A tryptophan in one of the target's helices is the landmark of this binding site, with a glycine, a leucine and an isoleucine forming a nonpolar stretch beside it. The target is an ancillary SecYEG translocon subunit from Betaproteobacteria, and the binder is a nanobody. All structures here, and all gains or losses in binding, are computed rather than measured.

Target: MSDHHFEAEEVDRLKDWWKRHGNWVSMLFALGLLSIAGWRAWGWYEDKQAQEAAEIYDRVVIASAKADLQALKQESGSLFEQYPKTAYAPLAALLSAKQHAFAGDLKTTTTLLQWVVDKGKDEGLVAVARLRLAAALLEDGKADEALTVLDAMKSAKSAESFELSRLDRRGDALISLGRKEEAVKAWEEALEKSMDDPGWKQLLQIKRDHAASSPGKTS

Starting nanobody: EVQLVESGGGLVQPGGSLRLSCAASGFTISSVSMGWFRQAPGQEREFVAWITGSRGLTYYSDSAKGRFTISRDNAKNTVYLQMNSLKPEDTGVYFCAKNDDYYFRLGPKLSWGQGTQVTVSS

Structure prediction before any mutation:
């Protein structure tokens, strides 16, 4: 009895609901689709930016492998200007800084490393740049500036991952400043860290012991 | 790429001298800390001498102090170990090492050459 009434009645209720709500439901659905399309288009644009930056970075890597400082400057310069916010820009700066250091150009090395420290967004890359900047400053006889750079690393979220290397270079900076007791303390703290390389452990022990003894000529 | 090539090892009588060379390629030695370790048969590698990239500070083991001198020639990209007053206990394989601060590596690590044999025989 009356199964057809039940089906017809439900269809009529659905039609009435649609007449009352159909326009704004359709508009909400259309807005949802446009929002998804906008989100997908933005993702595509970011991927395209990354692909273009990767192509320039590949040429930076090739120039670096050839030790071609002129090509390195040109290609990394293009990357800094066109895609400074991609991860490739600080990677190119680190690679360029390495090659200029190999060529003995400490000015360019320091400038590039400072750029990564100032503009880099990846805390891991910034920490690497700070360690290398401190090493370059120590080589240039600027141990006080190196110490300032190393101390700035303490507040970074990545600080624990770099603490062994930071303490070792902090000791090197302090010994260059004649602050032997503080250098011994920095290397003792470094020796408390877990390390897998027995040769490096021996080096830390030698540096700590040498600094703890009476002042002696090292050069 | 990065290479360390040792040379200058050999057989020498006690009291003699040798000069070991470590020719570096793929990097400039003036910016990198480098040095020498040795390994006697059946023993662990032990530190001998080290020269820093920063201002060229030198460090020696107790057994090397006063007898060995580490130096570098930046023009030839070469680190030297001058070994004087050699003793039989100095016998072993001498390895050149550098601090390996390669891209995005977080821990301390040394890079090694192949080694050169030094034999001091009575």
């Amino acid at each position: 009895m009356s199964d057809h009434h039940f089906e017809a009645e439900e269809v009529d209720r659905l039609k009435d609901w649609w007449k009352r709500h159909g326009n704004w439901v359709s508009m909400l659905f259309a807005l949802g689709l446009l929002s998804i399309a906008g989100w997908r288009a933005w993702g595509w644009y970011e991927d395209k930016q990354a692909q273009e930056a990767a192509e320039i970075y590949d040429r930076v890597v090739i120039a670096s492998a050839k030790a071609d400082l002129q090509a390195l400057k040109q290609e990394s310069g293009s990357l800094f200007e066109q895609y400074p916010k991609t991860a490739y820009a600080p990677l190119a700066a680190l690679l360029s800084a390495k090659q200029h250091a190999f060529a003995g150009d400490l000015k360019t090395t320091t400038t590039l490393l400072q750029w990564v420290v100032d503009k880099g967004k990846d805390e891991g890359l910034v920490a690497v740049a700070r360690l290398r900047l401190a090493a370059a400053l120590l080589e240039d006889g600027k141990a006080d500036e190196a110490l300032t750079v190393l101390d700035a690393m303490k507040s970074a979220k990545s600080a624990e991952s770099f603490e062994l290397s930071r303490l070792d270079r902090r000791g090197d900076a302090l010994i260059s400043l004649g602050r032997k007791e503080e250098a011994v303390k920095a290397w003792e703290e470094a020796l408390e860290k877990s390390m897998d390389d027995p040769g490096w452990k021996q080096l830390l022990q030698i540096k700590r012991d040498h600094a703890a003894s009476s002042p002696g000529k090292t050069s | 790429e990065v290479q360390l090539v040792e040379s200058g090892g050999g057989l020498v009588q006690p009291g003699g001298s040798l000069r070991l060379s470590c020719a570096a390629s793929g990097f400039t030695i003036s910016s990198v800390s480098m040095g020498w370790f040795r390994q006697a048969p059946g023993q662990e590698r032990e530190f001998v001498a080290w020269i820093t990239g920063s201002r060229g500070l030198t460090y020696y083991s107790d057994s090397a102090k006063g007898r060995f001198t580490i130096s570098r020639d930046n023009a030839k990209n070469t680190v030297y170990l001058q070994m004087n007053s050699l003793k039989p206990e100095d016998t072993g394989v001498y390895f050149c090492a550098k601090n390996d601060d390669y891209y995005f590596r977080l821990g301390p690590k040394l890079s090694w050459g192949q080694g050169t044999q030094v034999t001091v025989s009575s």

Each round mutates the best nanobody so far, called the template. Mutated residues always belong to the binder, and the residues they touch belong to the target.

## Round 1: positions 52 and 103

The mutations are threonine 52 to arginine in CDR2 and tyrosine 103 to leucine in CDR3. Thr52 has no lasting contact, while Tyr103 grazes Lys98 and Arg132. Put simply, the pair is predicted to make the binder stick far less tightly. No reliable bound structure emerges to show why.

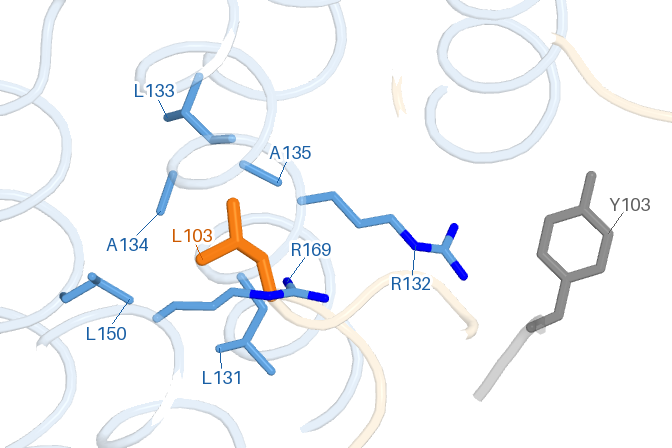
Tyrosine 103 to leucine, overlaid on the template's pose near target Leu131, Arg132 and Arg169, with the old side chain gray, the new one orange and target residues blue. In every panel, a dashed line is a polar contact in that particular model; the text follows the consensus of the predictions, so the two can differ.

## Round 2: position 103

Tyrosine 103 to leucine now comes alone, removing the ring beside Lys98 and Arg132. The model says the interface stays about as strong, and the template is retained. Leu103 brushes Val128 and Arg132. This suggests that Arg52, perhaps too bulky for its place, caused the previous loss.

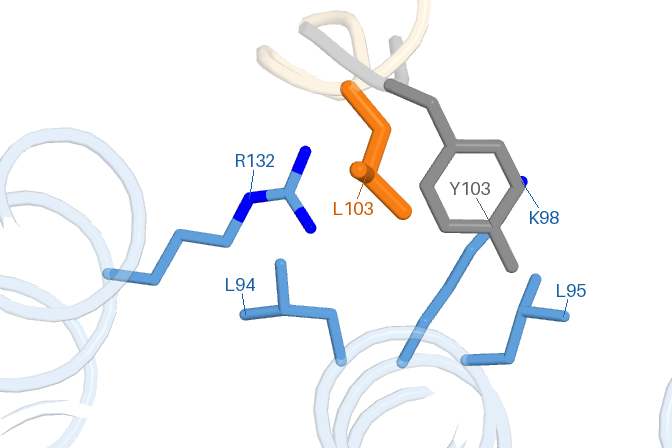
Tyrosine 103 to leucine, with target Lys98 and Arg132.

## Round 3: position 59

Tyrosine 59 to serine removes a CDR2 ring that rests on Ile206, Lys207 and His210. The predicted verdict is a severely impaired binder. The variant cannot be placed reliably, probably because serine is too short to cover that helical surface.

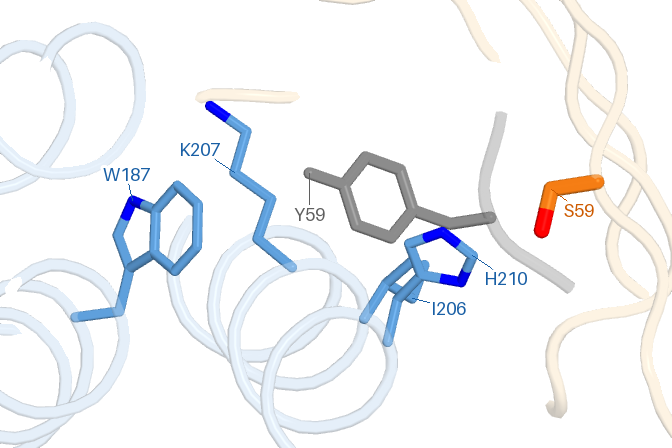
Tyrosine 59 to serine, with target Ile206, Lys207 and His210.

## Round 4: positions 104 and 110

CDR3 receives phenylalanine 104 to leucine and leucine 110 to histidine. Phe104 lies against Leu91 and Leu125. Leu110 touches Asp197, Gly199 and Leu203, with a backbone hydrogen bond to Asp197. This binder is expected to stick far less tightly, and its position becomes uncertain. Either mutation could disturb nonpolar packing.

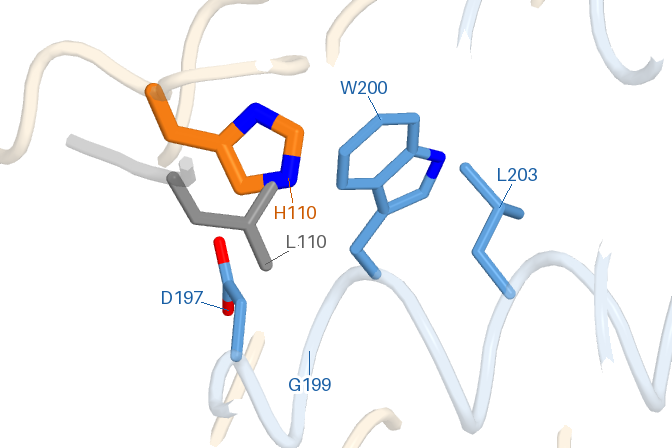
Leucine 110 to histidine, with target Asp197, Gly199, Trp200 and Leu203.

## Round 5: positions 57 and 59

Leucine 57 to asparagine changes a CDR2 residue with no stable contact, while tyrosine 59 to glutamine removes the ring on Ile206, Lys207 and His210. The model says the interface weakens greatly, leaving no dependable structure. Given round 3, losing the ring could be explanation enough, though Asn57 may contribute.

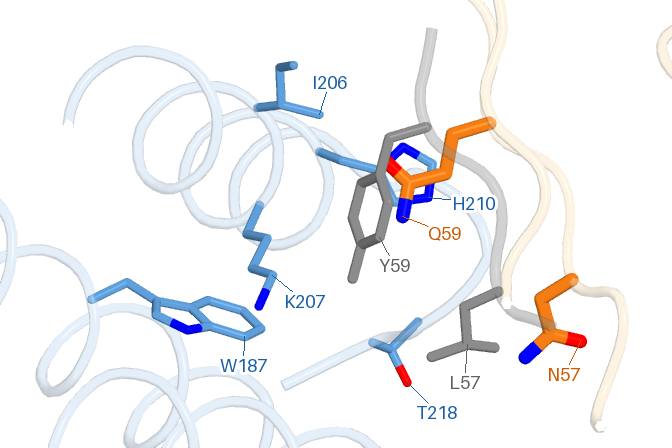
Tyrosine 59 to glutamine and leucine 57 to asparagine, with target Ile206, Lys207 and His210.

## Round 6: position 110

Leucine 110 to lysine puts a positive charge where leucine meets Asp197, Gly199 and Leu203. The computed verdict is an impaired binder, with no settled placement. Although lysine could in principle pair with the aspartate, this spot seems to prefer a compact nonpolar side chain.

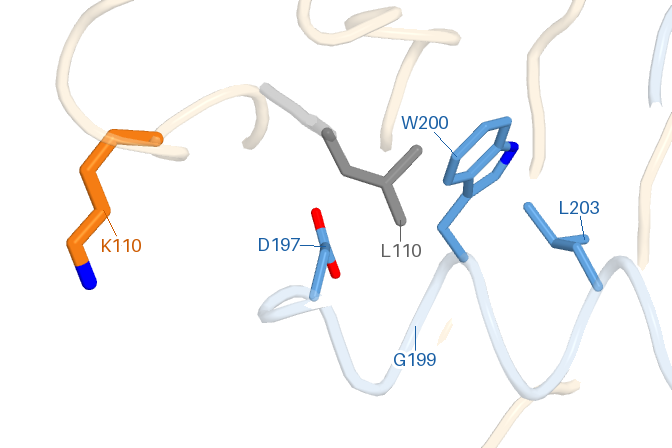
Leucine 110 to lysine, overlaid on the template's pose near target Asp197 and Leu203.

## Round 7: positions 28 and 106

Threonine 28 to proline in CDR1 accompanies leucine 106 to asparagine in CDR3. The old residues lean on Phe102 and Phe162, respectively. Put simply, the binder is predicted to stick more tightly, and it becomes the template.

Pro28 meets Lys98 as well as Phe102, while Asn106 has no regular partner. Elsewhere, binder Lys109 gains contact with Asp197, and binder Phe47 leaves Leu203. Proline may supply nonpolar surface and stiffen its loop, but this round cannot divide the credit.

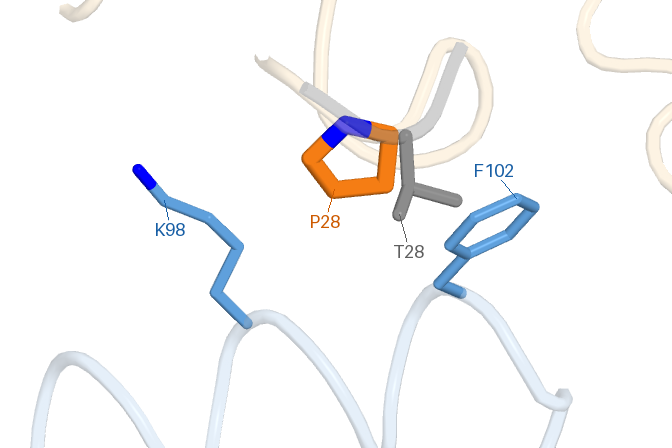
Threonine 28 to proline near target Lys98 and Phe102, with the old binder overlaid on the new pose.

## Round 8: positions 104 and 110

Next come phenylalanine 104 to methionine and leucine 110 to tyrosine. In this template, Phe104 rests on Ser161 and Phe162, and Leu110 on Gly199 and Trp200, still bonding to Asp197. The model says the interface is much weaker and offers no trustworthy arrangement. Tyrosine may crowd the leucine's place, although losing the phenylalanine could also matter.

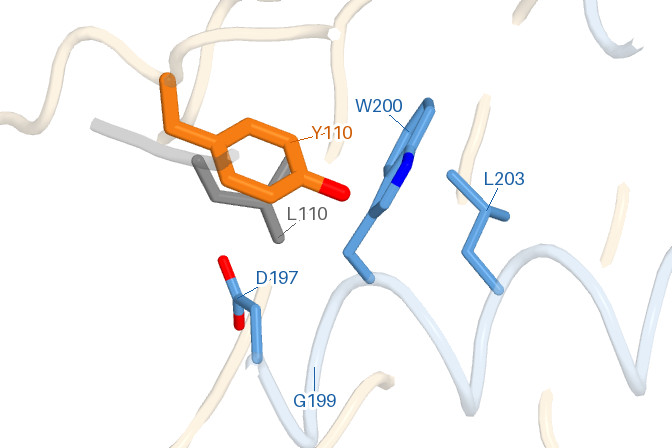
Leucine 110 to tyrosine, with target Asp197, Gly199 and Trp200.

## Round 9: positions 108 and 110

Leucine 110 to tyrosine returns with proline 108 to alanine. Both old CDR3 residues touch Trp200, and Pro108 also meets Leu164. The predicted verdict is a severely impaired binder, again without a clear bound structure. Tyr110 is the common suspect in these two rounds, but it is never tested alone.

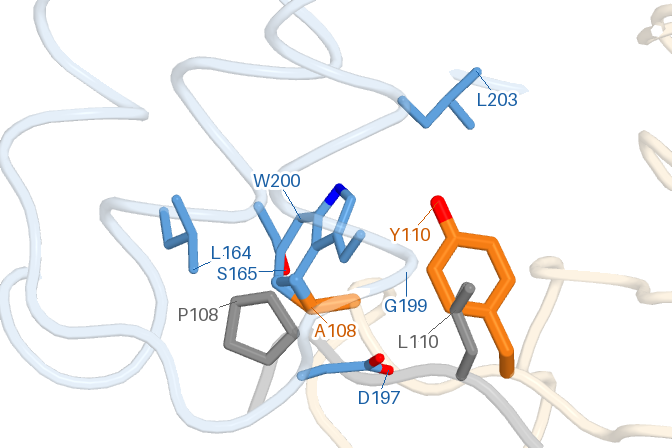
Leucine 110 to tyrosine and proline 108 to alanine, with target Leu164 and Trp200.

## Round 10: position 54

Serine 54 to alanine removes a hydroxyl from a CDR2 residue lying against Leu138. The binder is expected to stick about as before, so the template keeps serine. Ala54 touches Leu138 and Glu139, and the hydroxyl appears dispensable.

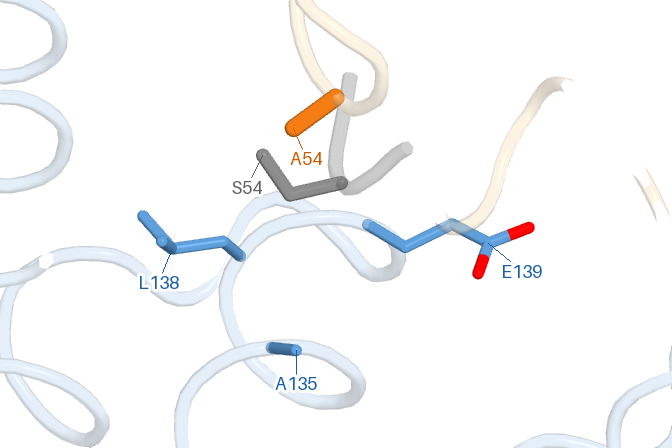
Serine 54 to alanine, with target Leu138 and Glu139.

## Round 11: positions 31 and 102

Serine 31 to threonine in CDR1 joins tyrosine 102 to histidine in CDR3. Ser31 has no persistent contact, and Tyr102 only skims Val128. The model says the pair strengthens the interface, and both enter the template. Thr31 lightly touches target Leu106 and Glu139, and His102 grazes Arg132. Such faint contacts do not explain the gain.

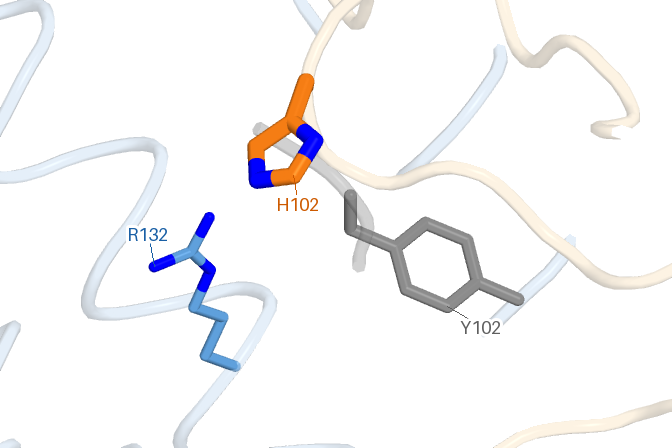
Tyrosine 102 to histidine near target Arg132, with the old binder overlaid on the new pose.

## Round 12: position 28

Proline 28 to threonine restores the original residue where proline now lies against Ala101 and Phe102. The computed verdict is an impaired binder. Thr28 keeps only Phe102, which supports the idea that proline's broader contact helped in round 7. Proline stays.

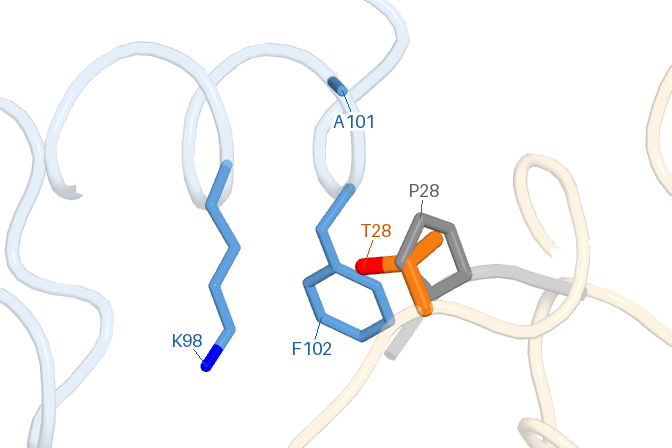
Proline 28 to threonine, with target Lys98, Ala101 and Phe102.

## Round 13: position 102

Histidine 102 to leucine exchanges a polar ring that hardly reaches Arg132 for a branched hydrocarbon. Put simply, the binder is predicted to stick far more tightly, and it becomes the template.

Leu102 settles against Leu131 and Arg132, probably suiting the leucine and the nonpolar stem of the arginine. Binder Ser30 gains contact with Glu139, and binder Asp101 gains packing and a backbone hydrogen bond with Ser165. In exchange, Ser54 leaves Leu138, and Leu110 loses its bond to Asp197.

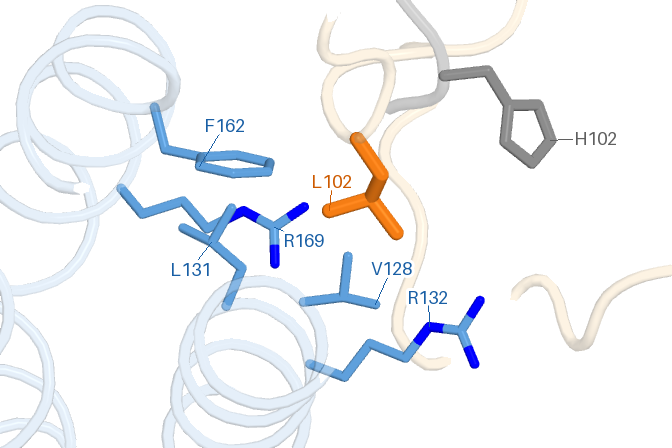
Histidine 102 to leucine near target Leu131 and Arg132, with the old binder overlaid on the new pose.

## Round 14: positions 53 and 102

Glycine 53 to arginine changes a CDR2 residue that brushes Ala135, Leu138 and Glu139, while leucine 102 to tyrosine replaces the side chain on Leu131 and Arg132. The model says the interface weakens greatly.

Arg53 forms a salt bridge with Glu139, but Tyr102 finds no stable contact, and binder Ser30 and Thr31 lose their packing. The new charge pair apparently cannot repay these losses, which either mutation might cause.

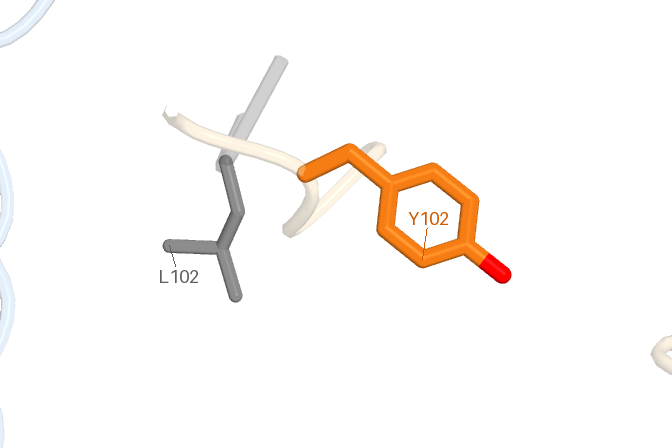
Leucine 102 to tyrosine, with the old binder overlaid on the new pose and no target residue close enough to draw.

## Round 15: positions 102 and 104

Leucine 102 to tryptophan enlarges the residue on Leu131 and Arg132, and phenylalanine 104 to serine shrinks the one on Phe162. The predicted verdict is an impaired binder. Trp102 holds no lasting contact, and Ser104 merely skims Ser161. Lost packing at either position could be responsible.

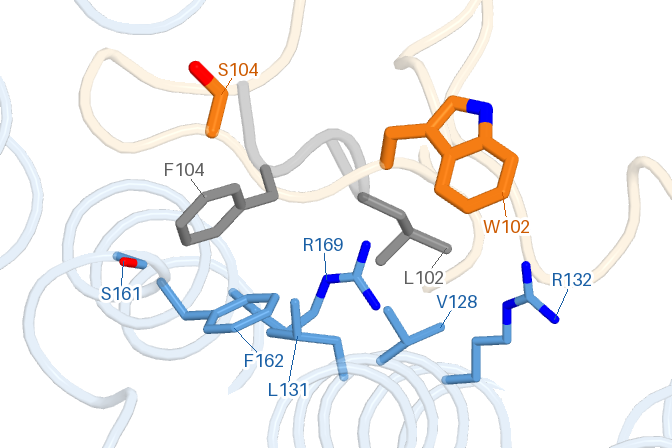
Leucine 102 to tryptophan and phenylalanine 104 to serine, with target Leu131, Arg132 and Phe162.

## Round 16: positions 26 and 101

Glycine 26 to serine in CDR1 comes with aspartate 101 to asparagine in CDR3. Gly26 grazes Lys98 and Phe102. Asp101 bonds to Ser165 and forms a salt bridge with Arg169, but also sits near the negative Asp168. This binder is expected to stick far less tightly.

Asn101 only brushes those residues, Ser26 skims Phe102, and binder Ser30 and Thr31 lose their packing. The missing salt bridge is the likeliest cause, though Ser26 cannot be excluded.

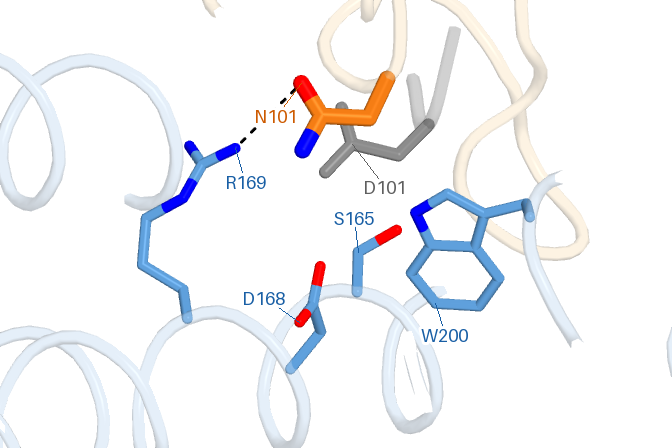
Aspartate 101 to asparagine, with target Ser165, Asp168 and Arg169.

## Round 17: positions 55 and 109

Arginine 55 to glycine in CDR2 is paired with lysine 109 to glutamine in CDR3. Arg55 lies along Glu139 and Gly141, with a backbone hydrogen bond to Glu139, and Lys109 touches Asp197. The model says the interface weakens.

Gly55 keeps the bond but loses the packing, while Gln109 still meets Asp197. Binder Asp101 trades Ser165 for a salt bridge with Arg132. Lost packing, or less positive charge near acidic target residues, may explain the decline.

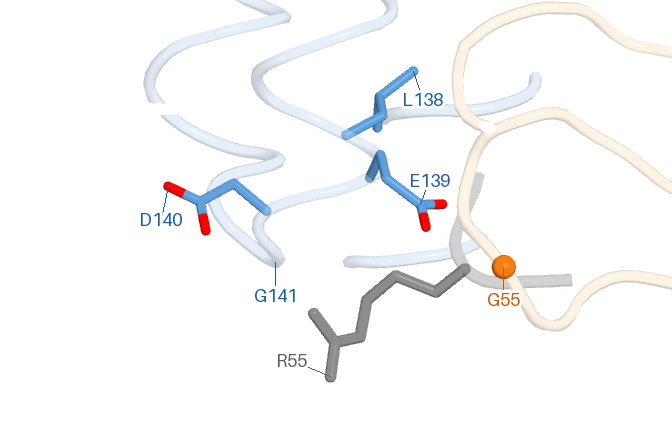
Arginine 55 to glycine, with target Glu139, Asp140 and Gly141.

## The resulting design

The best design comes from round 13 and is predicted to bind far better than the start. It carries threonine 28 to proline, serine 31 to threonine, tyrosine 102 to leucine and leucine 106 to asparagine.

Final nanobody: EVQLVESGGGLVQPGGSLRLSCAASGFPISTVSMGWFRQAPGQEREFVAWITGSRGLTYYSDSAKGRFTISRDNAKNTVYLQMNSLKPEDTGVYFCAKNDDLYFRNGPKLSWGQGTQVTVSS

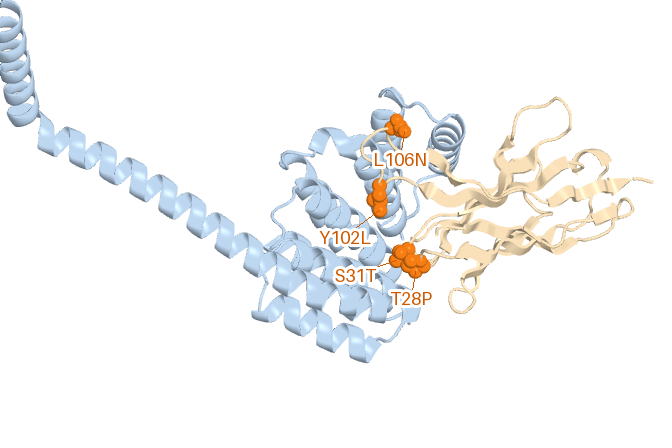
The final complex, with the target pale blue, the binder pale orange and side chains that differ from the start as orange spheres.

The predictions favor nonpolar side chains of well-matched size. Single mutations give the clearest support to binder Leu102 against target Leu131 and Arg132, Pro28 against target Ala101 and Phe102, the Tyr59 ring across target Ile206, Lys207 and His210, and Leu110 beside target Trp200. Paired mutations suggest, less firmly, keeping the negative charge of binder Asp101 opposite target Arg169, along with the packing of binder Phe104, Pro108 and Arg55.

Binder positions 54 and 103 tolerate alanine and leucine, respectively. The predictions discourage small or flexible polar replacements at 59 and lysine at 110, and probably also rings at 102 or 110 and arginine at 52.